The starting design is an 82-residue minibinder that lays two helices across a TNase-like domain-containing protein from Snodgrassella. The target sequence may represent a single domain of that protein.

Target: MMLRKFGLLWLVLACTTPVFASTLNCKVIKISDGDTIRCLDNHNTPHRIRFAGINAPESKQAFGQKSKQALAGMIFQQQVQIDIKGTDRYGREIGIVYFNGQDINRRMVEIGYAWSYQRYPQKGYAKVEMAARKQKLGLWKDPHPIYPENYRHLFKGNH

Starting design: NKMVSKMIKESLGMIGDLDRAKARLDEFDWNVIKETPRAGGSEEELMKKLKAIDKVANFIFSELMKLQKLVYALRKLKKALQ

In silico complex, binder last:
Amino acid sequence: MMLRKFGLLWLVLACTTPVFASTLNCKVIKISDGDTIRCLDNHNTPHRIRFAGINAPESKQAFGQKSKQALAGMIFQQQVQIDIKGTDRYGREIGIVYFNGQDINRRMVEIGYAWSYQRYPQKGYAKVEMAARKQKLGLWKDPHPIYPENYRHLFKGNH
Amino acid sequence: NKMVSKMIKESLGMIGDLDRAKARLDEFDWNVIKETPRAGGSEEELMKKLKAIDKVANFIFSELMKLQKLVYALRKLKKALQ
Repeated sequence: MMLRKFGLLWLVLACTTPVFASTLNCKVIKISDGDTIRCLDNHNTPHRIRFAGINAPESKQAFGQKSKQALAGMIFQQQVQIDIKGTDRYGREIGIVYFNGQDINRRMVEIGYAWSYQRYPQKGYAKVEMAARKQKLGLWKDPHPIYPENYRHLFKGNH
Repeated sequence: NKMVSKMIKESLGMIGDLDRAKARLDEFDWNVIKETPRAGGSEEELMKKLKAIDKVANFIFSELMKLQKLVYALRKLKKALQ
């Protein structure tokens, strides 16, 4: 009884550690590309947000400007709600961006302007990409779209 | 053939230089975003500043796209001369 009470107390202390849902309310003030934005929170604190689970073409890459424009058309200067999943080594907050209850990360994949990306996996994004591929939306109008990592190699100045 | 390879190398160097200039402009842009609200600046003032920076960013982007097209054309020419 005493050992179970101390064991339970120890488990309760571990279980009672607050798990905060990291929800950020933020106004979008810049679209950097199709998976990266900058915004101001309700205290005018700036945030750099990387969209979790997706990878957009780079700005100079084919469809890069269209990807950026599609994201801007949805959320530029809009108030968004962001579910923060973590922070990367470069100080960007990684999250899922919601506007009017819609998952915008998922939407970018649905319309064919981002790949699903496994570093921060989000359930269902790969299935949504497969549907966009089948419908030849955005990126998938090109039968061989170049992944951003491969694109960077085409223009490296290591010669 | 040596000339085409040299032109490719020079064009890639220019792309690298403009990429670095763009990165410096992005850092300046981030600094404007951080400082304008803290200095009591309005959102309208912030957006005006960001729009001015975007004009320069768009110019750099336009020049980068021209250089990319040149690199593609030169690589095609090099292949055709082999």

At one end of the interface, the binder's D29, E43 and D54 form salt bridges with the target's K27, K30 and R38, while the binder's W30 rests against target residues R38, P46, H47 and R48. Further along, the binder's D19 and F61 meet target K60, and its L12, Q68 and V71 gather around target F155.

All structures and changes in binding described here come from prediction, not experiment. Each variant carries one substitution in the binder and is compared with the baseline, the best design up to that point.

Q: How does D54E, in helix 2, compare with the starting design?

A: It ranks far worse. D54 forms a salt bridge with target K30, whereas the variant cannot be placed on the target with any certainty. Glutamate keeps the charge but adds a carbon, so this pairing may depend on aspartate's shorter reach.

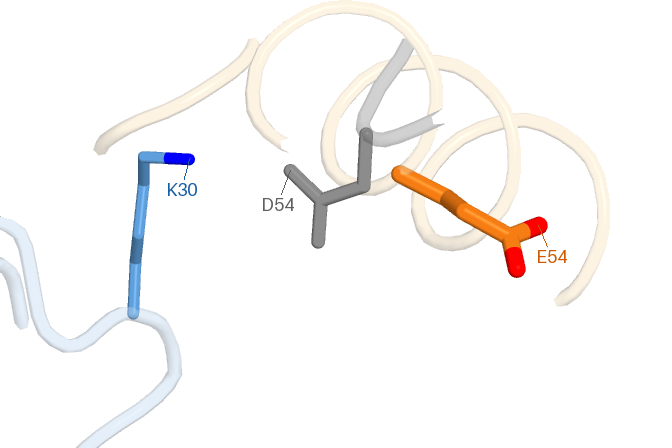
D54E laid onto the earlier design's pose beside target K30, with the old side chain gray, the new one orange and the target's residues blue. These views use one predicted model apiece and draw its polar contacts as dashes; a bond that most other predictions lack is treated as absent in the text.

Q: What does R20K do in helix 1?

A: The variant ranks lower. R20 has no lasting contact with the target, yet with lysine the binding mode becomes uncertain. The contacts do not explain this result.

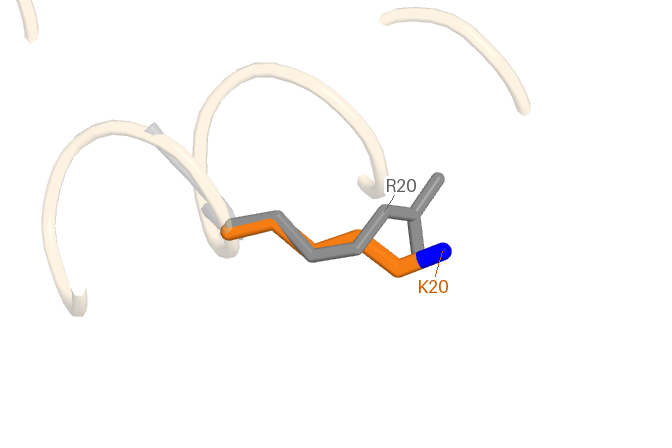
R20K laid onto the earlier design's pose, with no target residue near enough to draw.

Q: How does R75Y fare, toward the end of helix 2?

A: It ranks far lower. R75 donates a hydrogen bond to the backbone of target L154, and the tyrosine variant has no reliable modelled position. A broad, rigid ring may be hard to accommodate where a flexible chain fits.

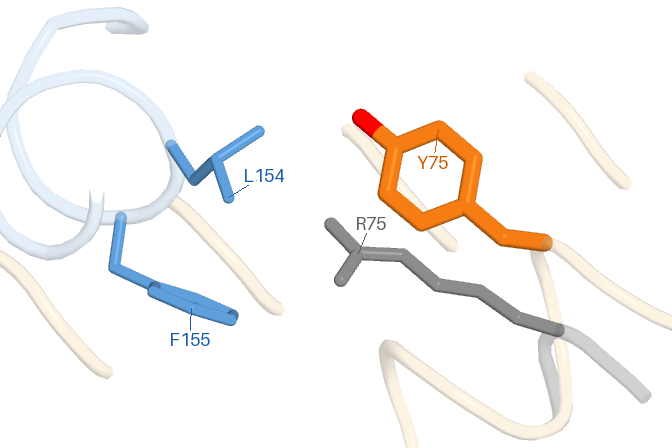
R75Y beside target L154 and F155.

Q: What follows from L50Y in helix 2?

A: This variant ranks worse. L50 only grazes target I29, and with tyrosine the prediction no longer settles on a clear arrangement. The gap may be too small for an aromatic ring with a polar tip.

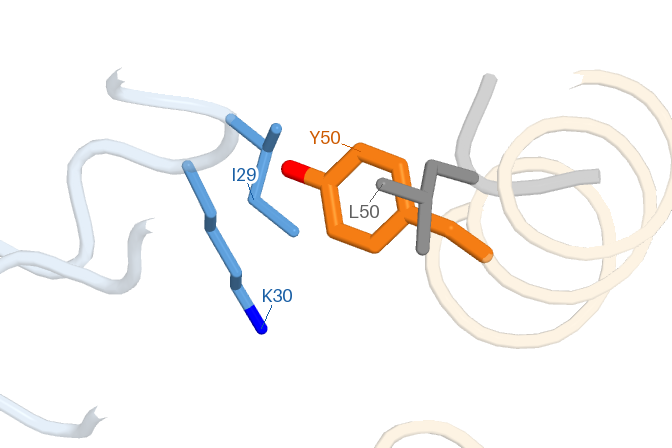
L50Y near target I29 and K30.

Q: Where does D29E, in helix 1, leave the design?

A: It ranks better, and becomes the baseline. Like aspartate, E29 lies against target K30 and forms salt bridges with K30 and R38. Elsewhere, binder L50 settles against target I29, while binder K9 leaves target H159. Since the charged partners are unchanged, the longer side chain may simply reach them with better geometry.

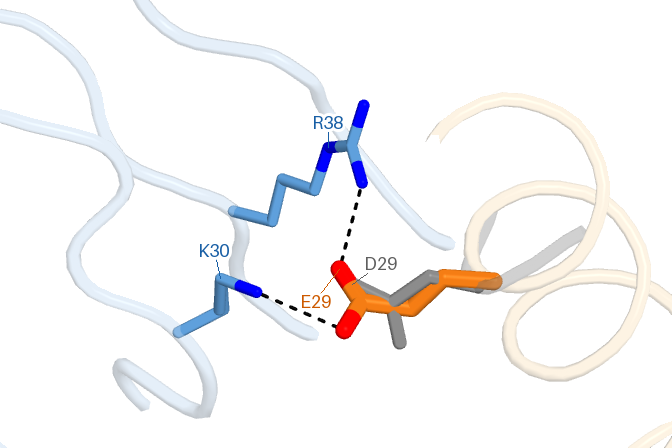
D29E with target K30 and R38.

Q: What is the effect of V71A in helix 2?

A: The design ranks lower. V71 leans on target F155, and alanine fails to keep that contact. Binder L12 also loses target F155 and G157, and binder R75 loses its hydrogen bond to target L154. Removing valine's methyl groups appears to loosen this whole end of the interface.

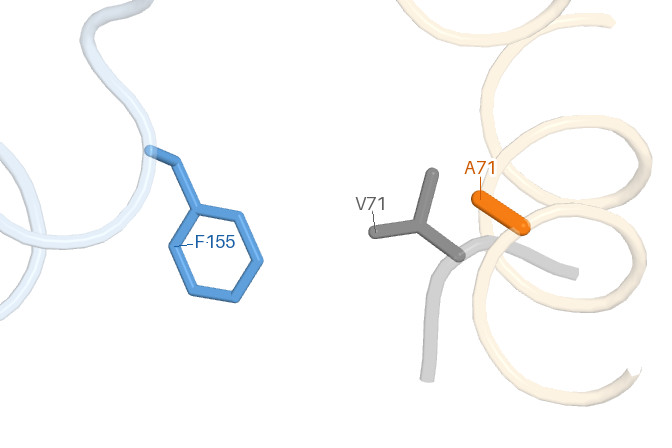
V71A next to target F155.

Q: How does M47L compare, in helix 2?

A: It ranks about level, so M47 stays. Methionine touches target I29, F76 and Q77. Leucine keeps I29 and Q77 but misses F76, and binder L12 slips from target G157. Neither lost contact seems to matter much.

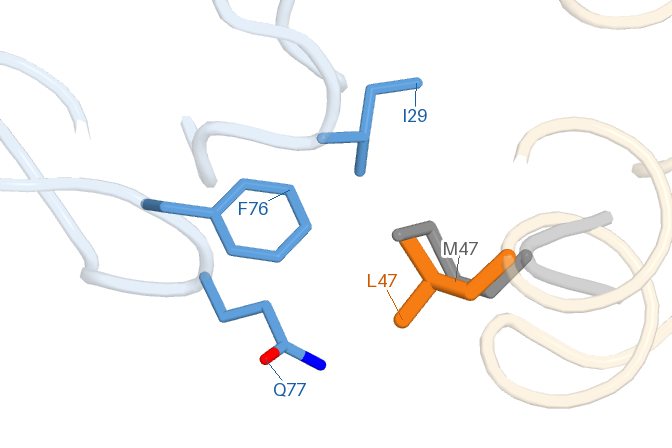
M47L among target I29, F76 and Q77.

Q: What happens with R75V in helix 2?

A: The rank hardly moves, and arginine is kept. Valine cannot make the hydrogen bond to target L154 and finds no regular partner. Binder V71 also loses target F155, and binder L12 loses target G157. The hydrogen bond therefore looks dispensable, which suggests that the trouble with R75Y came from the ring itself.

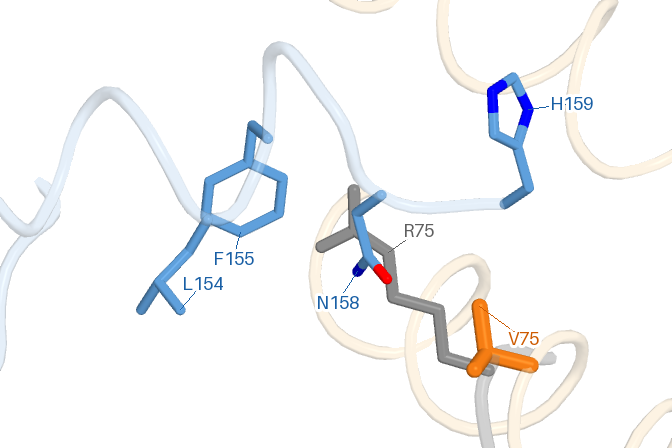
R75V with target L154, F155, N158 and H159.

Q: How does Q68R perform in helix 2?

A: It ranks worse. Q68 hydrogen bonds to target Y151 and lies against target K60 and F155, while the arginine variant yields no trustworthy placement. A longer, positive side chain probably suits this spot poorly, with the target's lysine so close.

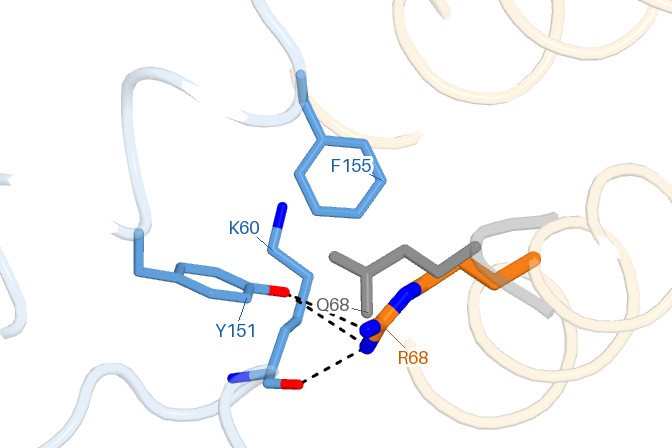
Q68R among target K60, Y151 and F155.

Q: What does Y72L bring to helix 2?

A: It ranks higher and joins D29E in the baseline. Y72 makes no consistent contact with the target, but L72 nestles against target F155. The smaller, wholly nonpolar side chain probably helps to shield that ring from water.

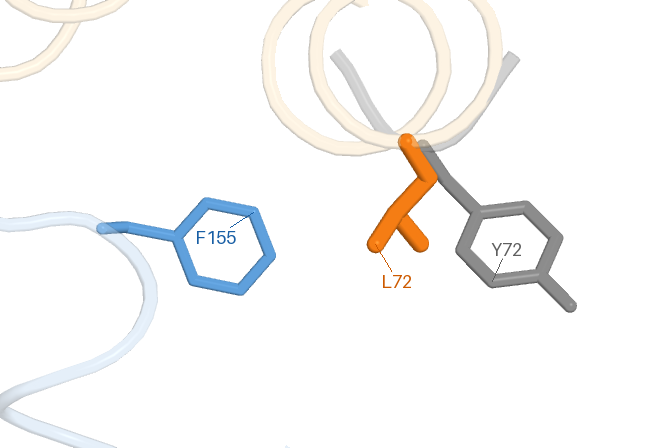
Y72L beside target F155.

Q: What comes of F61D in helix 2?

A: The variant ranks much the same and is not kept. F61 covers target S59, K60 and Q65. Aspartate gives up Q65, stays against K60 and hydrogen bonds to S59. Binder I33 gains target R38, and binder Q68 shifts its packing from target K60 toward Y151. On this polar patch, a hydrogen bond may make up for the lost ring.

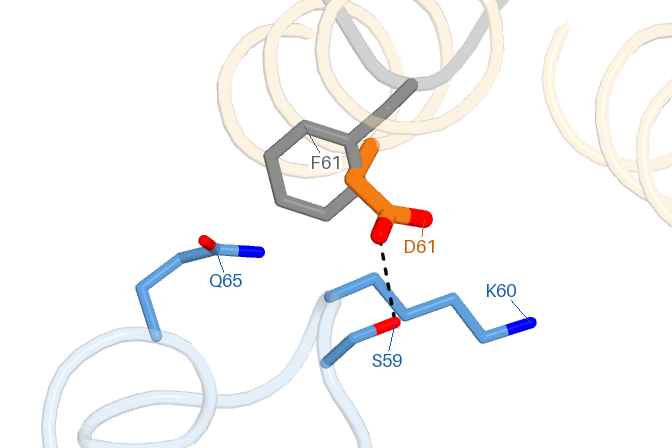
F61D with target S59, K60 and Q65.

Q: How does V71L turn out in helix 2?

A: It ranks below the baseline. Both valine and leucine touch target F155, so the contacts alone do not account for the drop. Together with V71A, the result suggests that valine's size and shape fit this position particularly well.

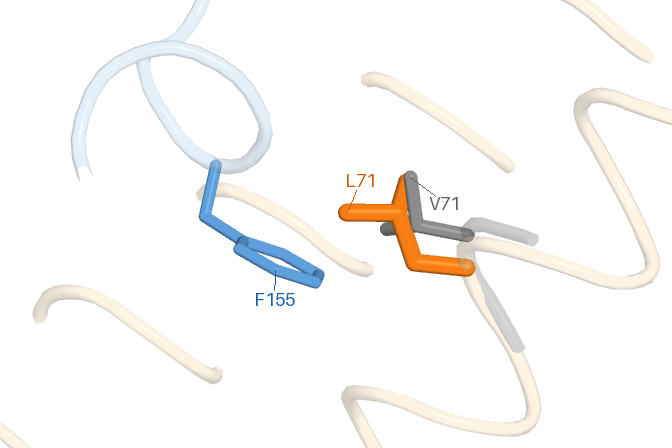
V71L next to target F155.

Q: What does P37V change in helix 1?

A: The design ranks better, and V37 is carried forward with E29 and L72. Proline merely brushes target N44, while valine sits firmly against it. Binder D26 regains a backbone hydrogen bond with target R38, and binder E27 forms a salt bridge with target R48. Releasing proline's backbone constraint may let the helix seat more closely.

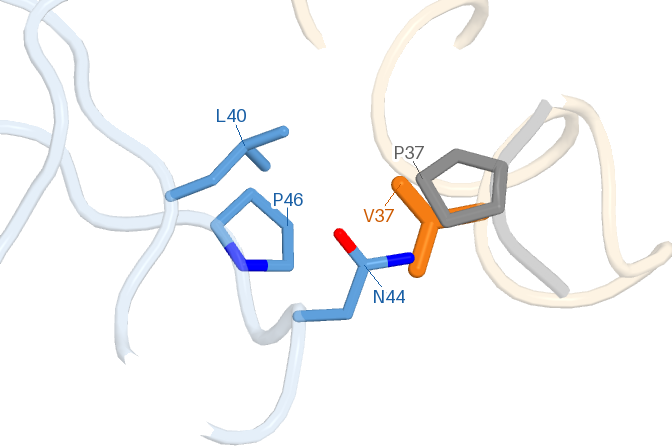
P37V near target L40, N44 and P46.

Q: Where does M47Q, in helix 2, stand?

A: It ranks roughly even, and the baseline is unchanged. Methionine's contacts with target I29 and F76 give way to a hydrogen bond from glutamine to the I29 backbone. Binder V37 gains target L40, while binder D26 loses its bond to target R38. These exchanges seem to balance out.

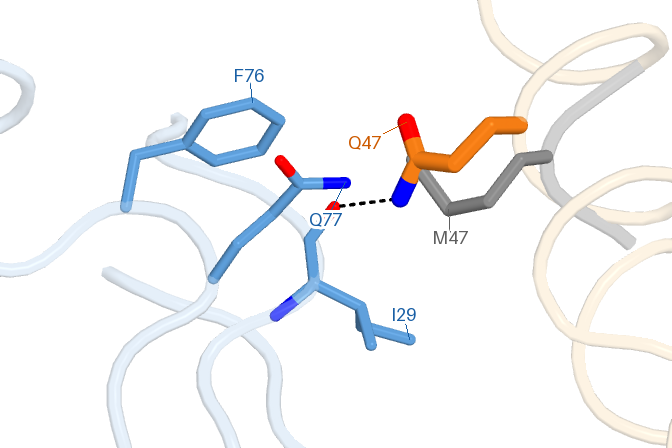
M47Q among target I29, F76 and Q77.

Q: How does F61D fare on the baseline that includes V37?

A: Again it ranks about the same, so F61 remains. In place of the ring's contacts with target S59, K60 and Q65, aspartate touches and hydrogen bonds to S59. Binder K22 also bonds to that serine, and binder L50 meets target I29. Against these gains, binder E27 loses target R48 and binder Q68 loses target K60. The site appears to accept either chemistry.

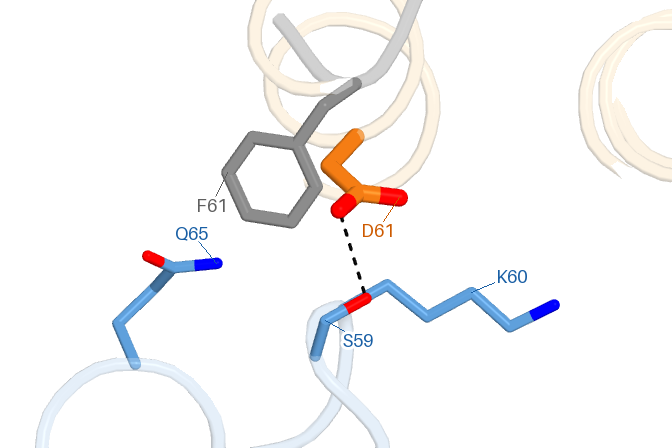
F61D beside target S59, K60 and Q65.

Q: What results from L46F in helix 2?

A: It ranks lower. Leucine only skims target I29 and L40, whereas phenylalanine presses against both. More contact brings no benefit here, perhaps because the ring crowds the interface or the binder's own helices.

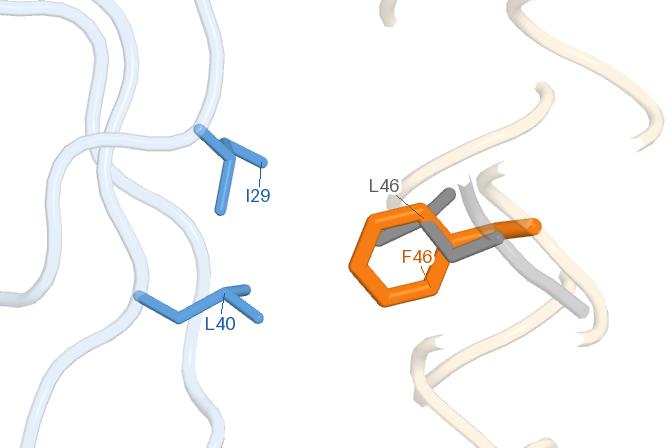
L46F with target I29 and L40.

Q: How does S62A compare, in helix 2?

A: The rank is essentially unchanged, and serine stays. Neither side chain engages the target consistently, which fits the lack of effect.

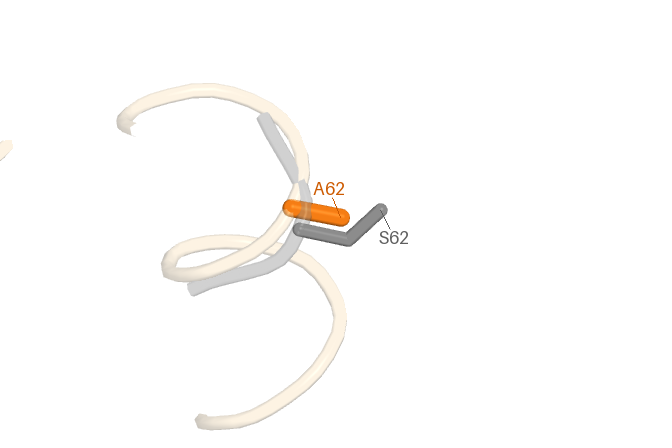
S62A, with no target residue close enough to show.

The best design overall combines D29E, Y72L and P37V, and ranks far better than the start, with a confidently predicted interface.

Final design: NKMVSKMIKESLGMIGDLDRAKARLDEFEWNVIKETVRAGGSEEELMKKLKAIDKVANFIFSELMKLQKLVLALRKLKKALQ

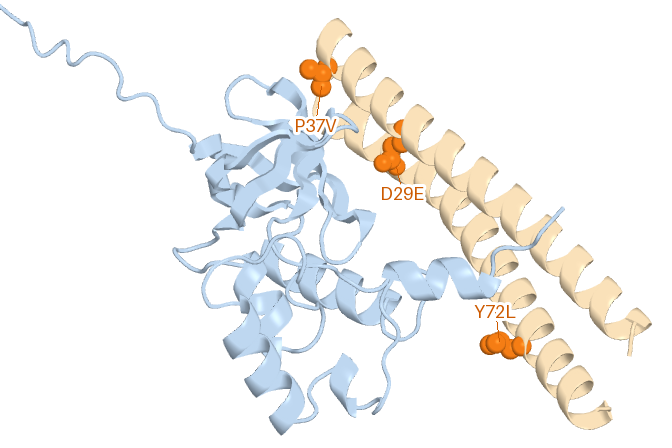
The whole final complex, with the target pale blue, the binder pale orange and the side chains that differ from the start as orange spheres.

The predictions favor a binder that meets the target's basic patch with acids of the right length: glutamate at binder position 29 for target K30 and R38, and aspartate at 54 for K30. Binder D19, E27 and E43 add salt bridges to target K60, R48 and K27, and binder W30 covers target R38 and P46 through R48, though no variant tests these positions.

Around target F155, the predictions favor compact nonpolar side chains, with valine at binder position 71 and leucine at 72 alongside L12 and I15. Glutamine at 68 supplies the hydrogen bond to target Y151, and valine is preferred to proline at 37, against target N44. Binder positions 47, 61 and 62 tolerate the polar and nonpolar alternatives tried, and 75 accepts valine as well as arginine.

The changes to avoid in the binder are aromatic rings at 46, 50 and 75, arginine at 68, and either alanine or leucine at 71. Keeping the charge is no guarantee either, since both D54E and R20K are predicted to bind less well.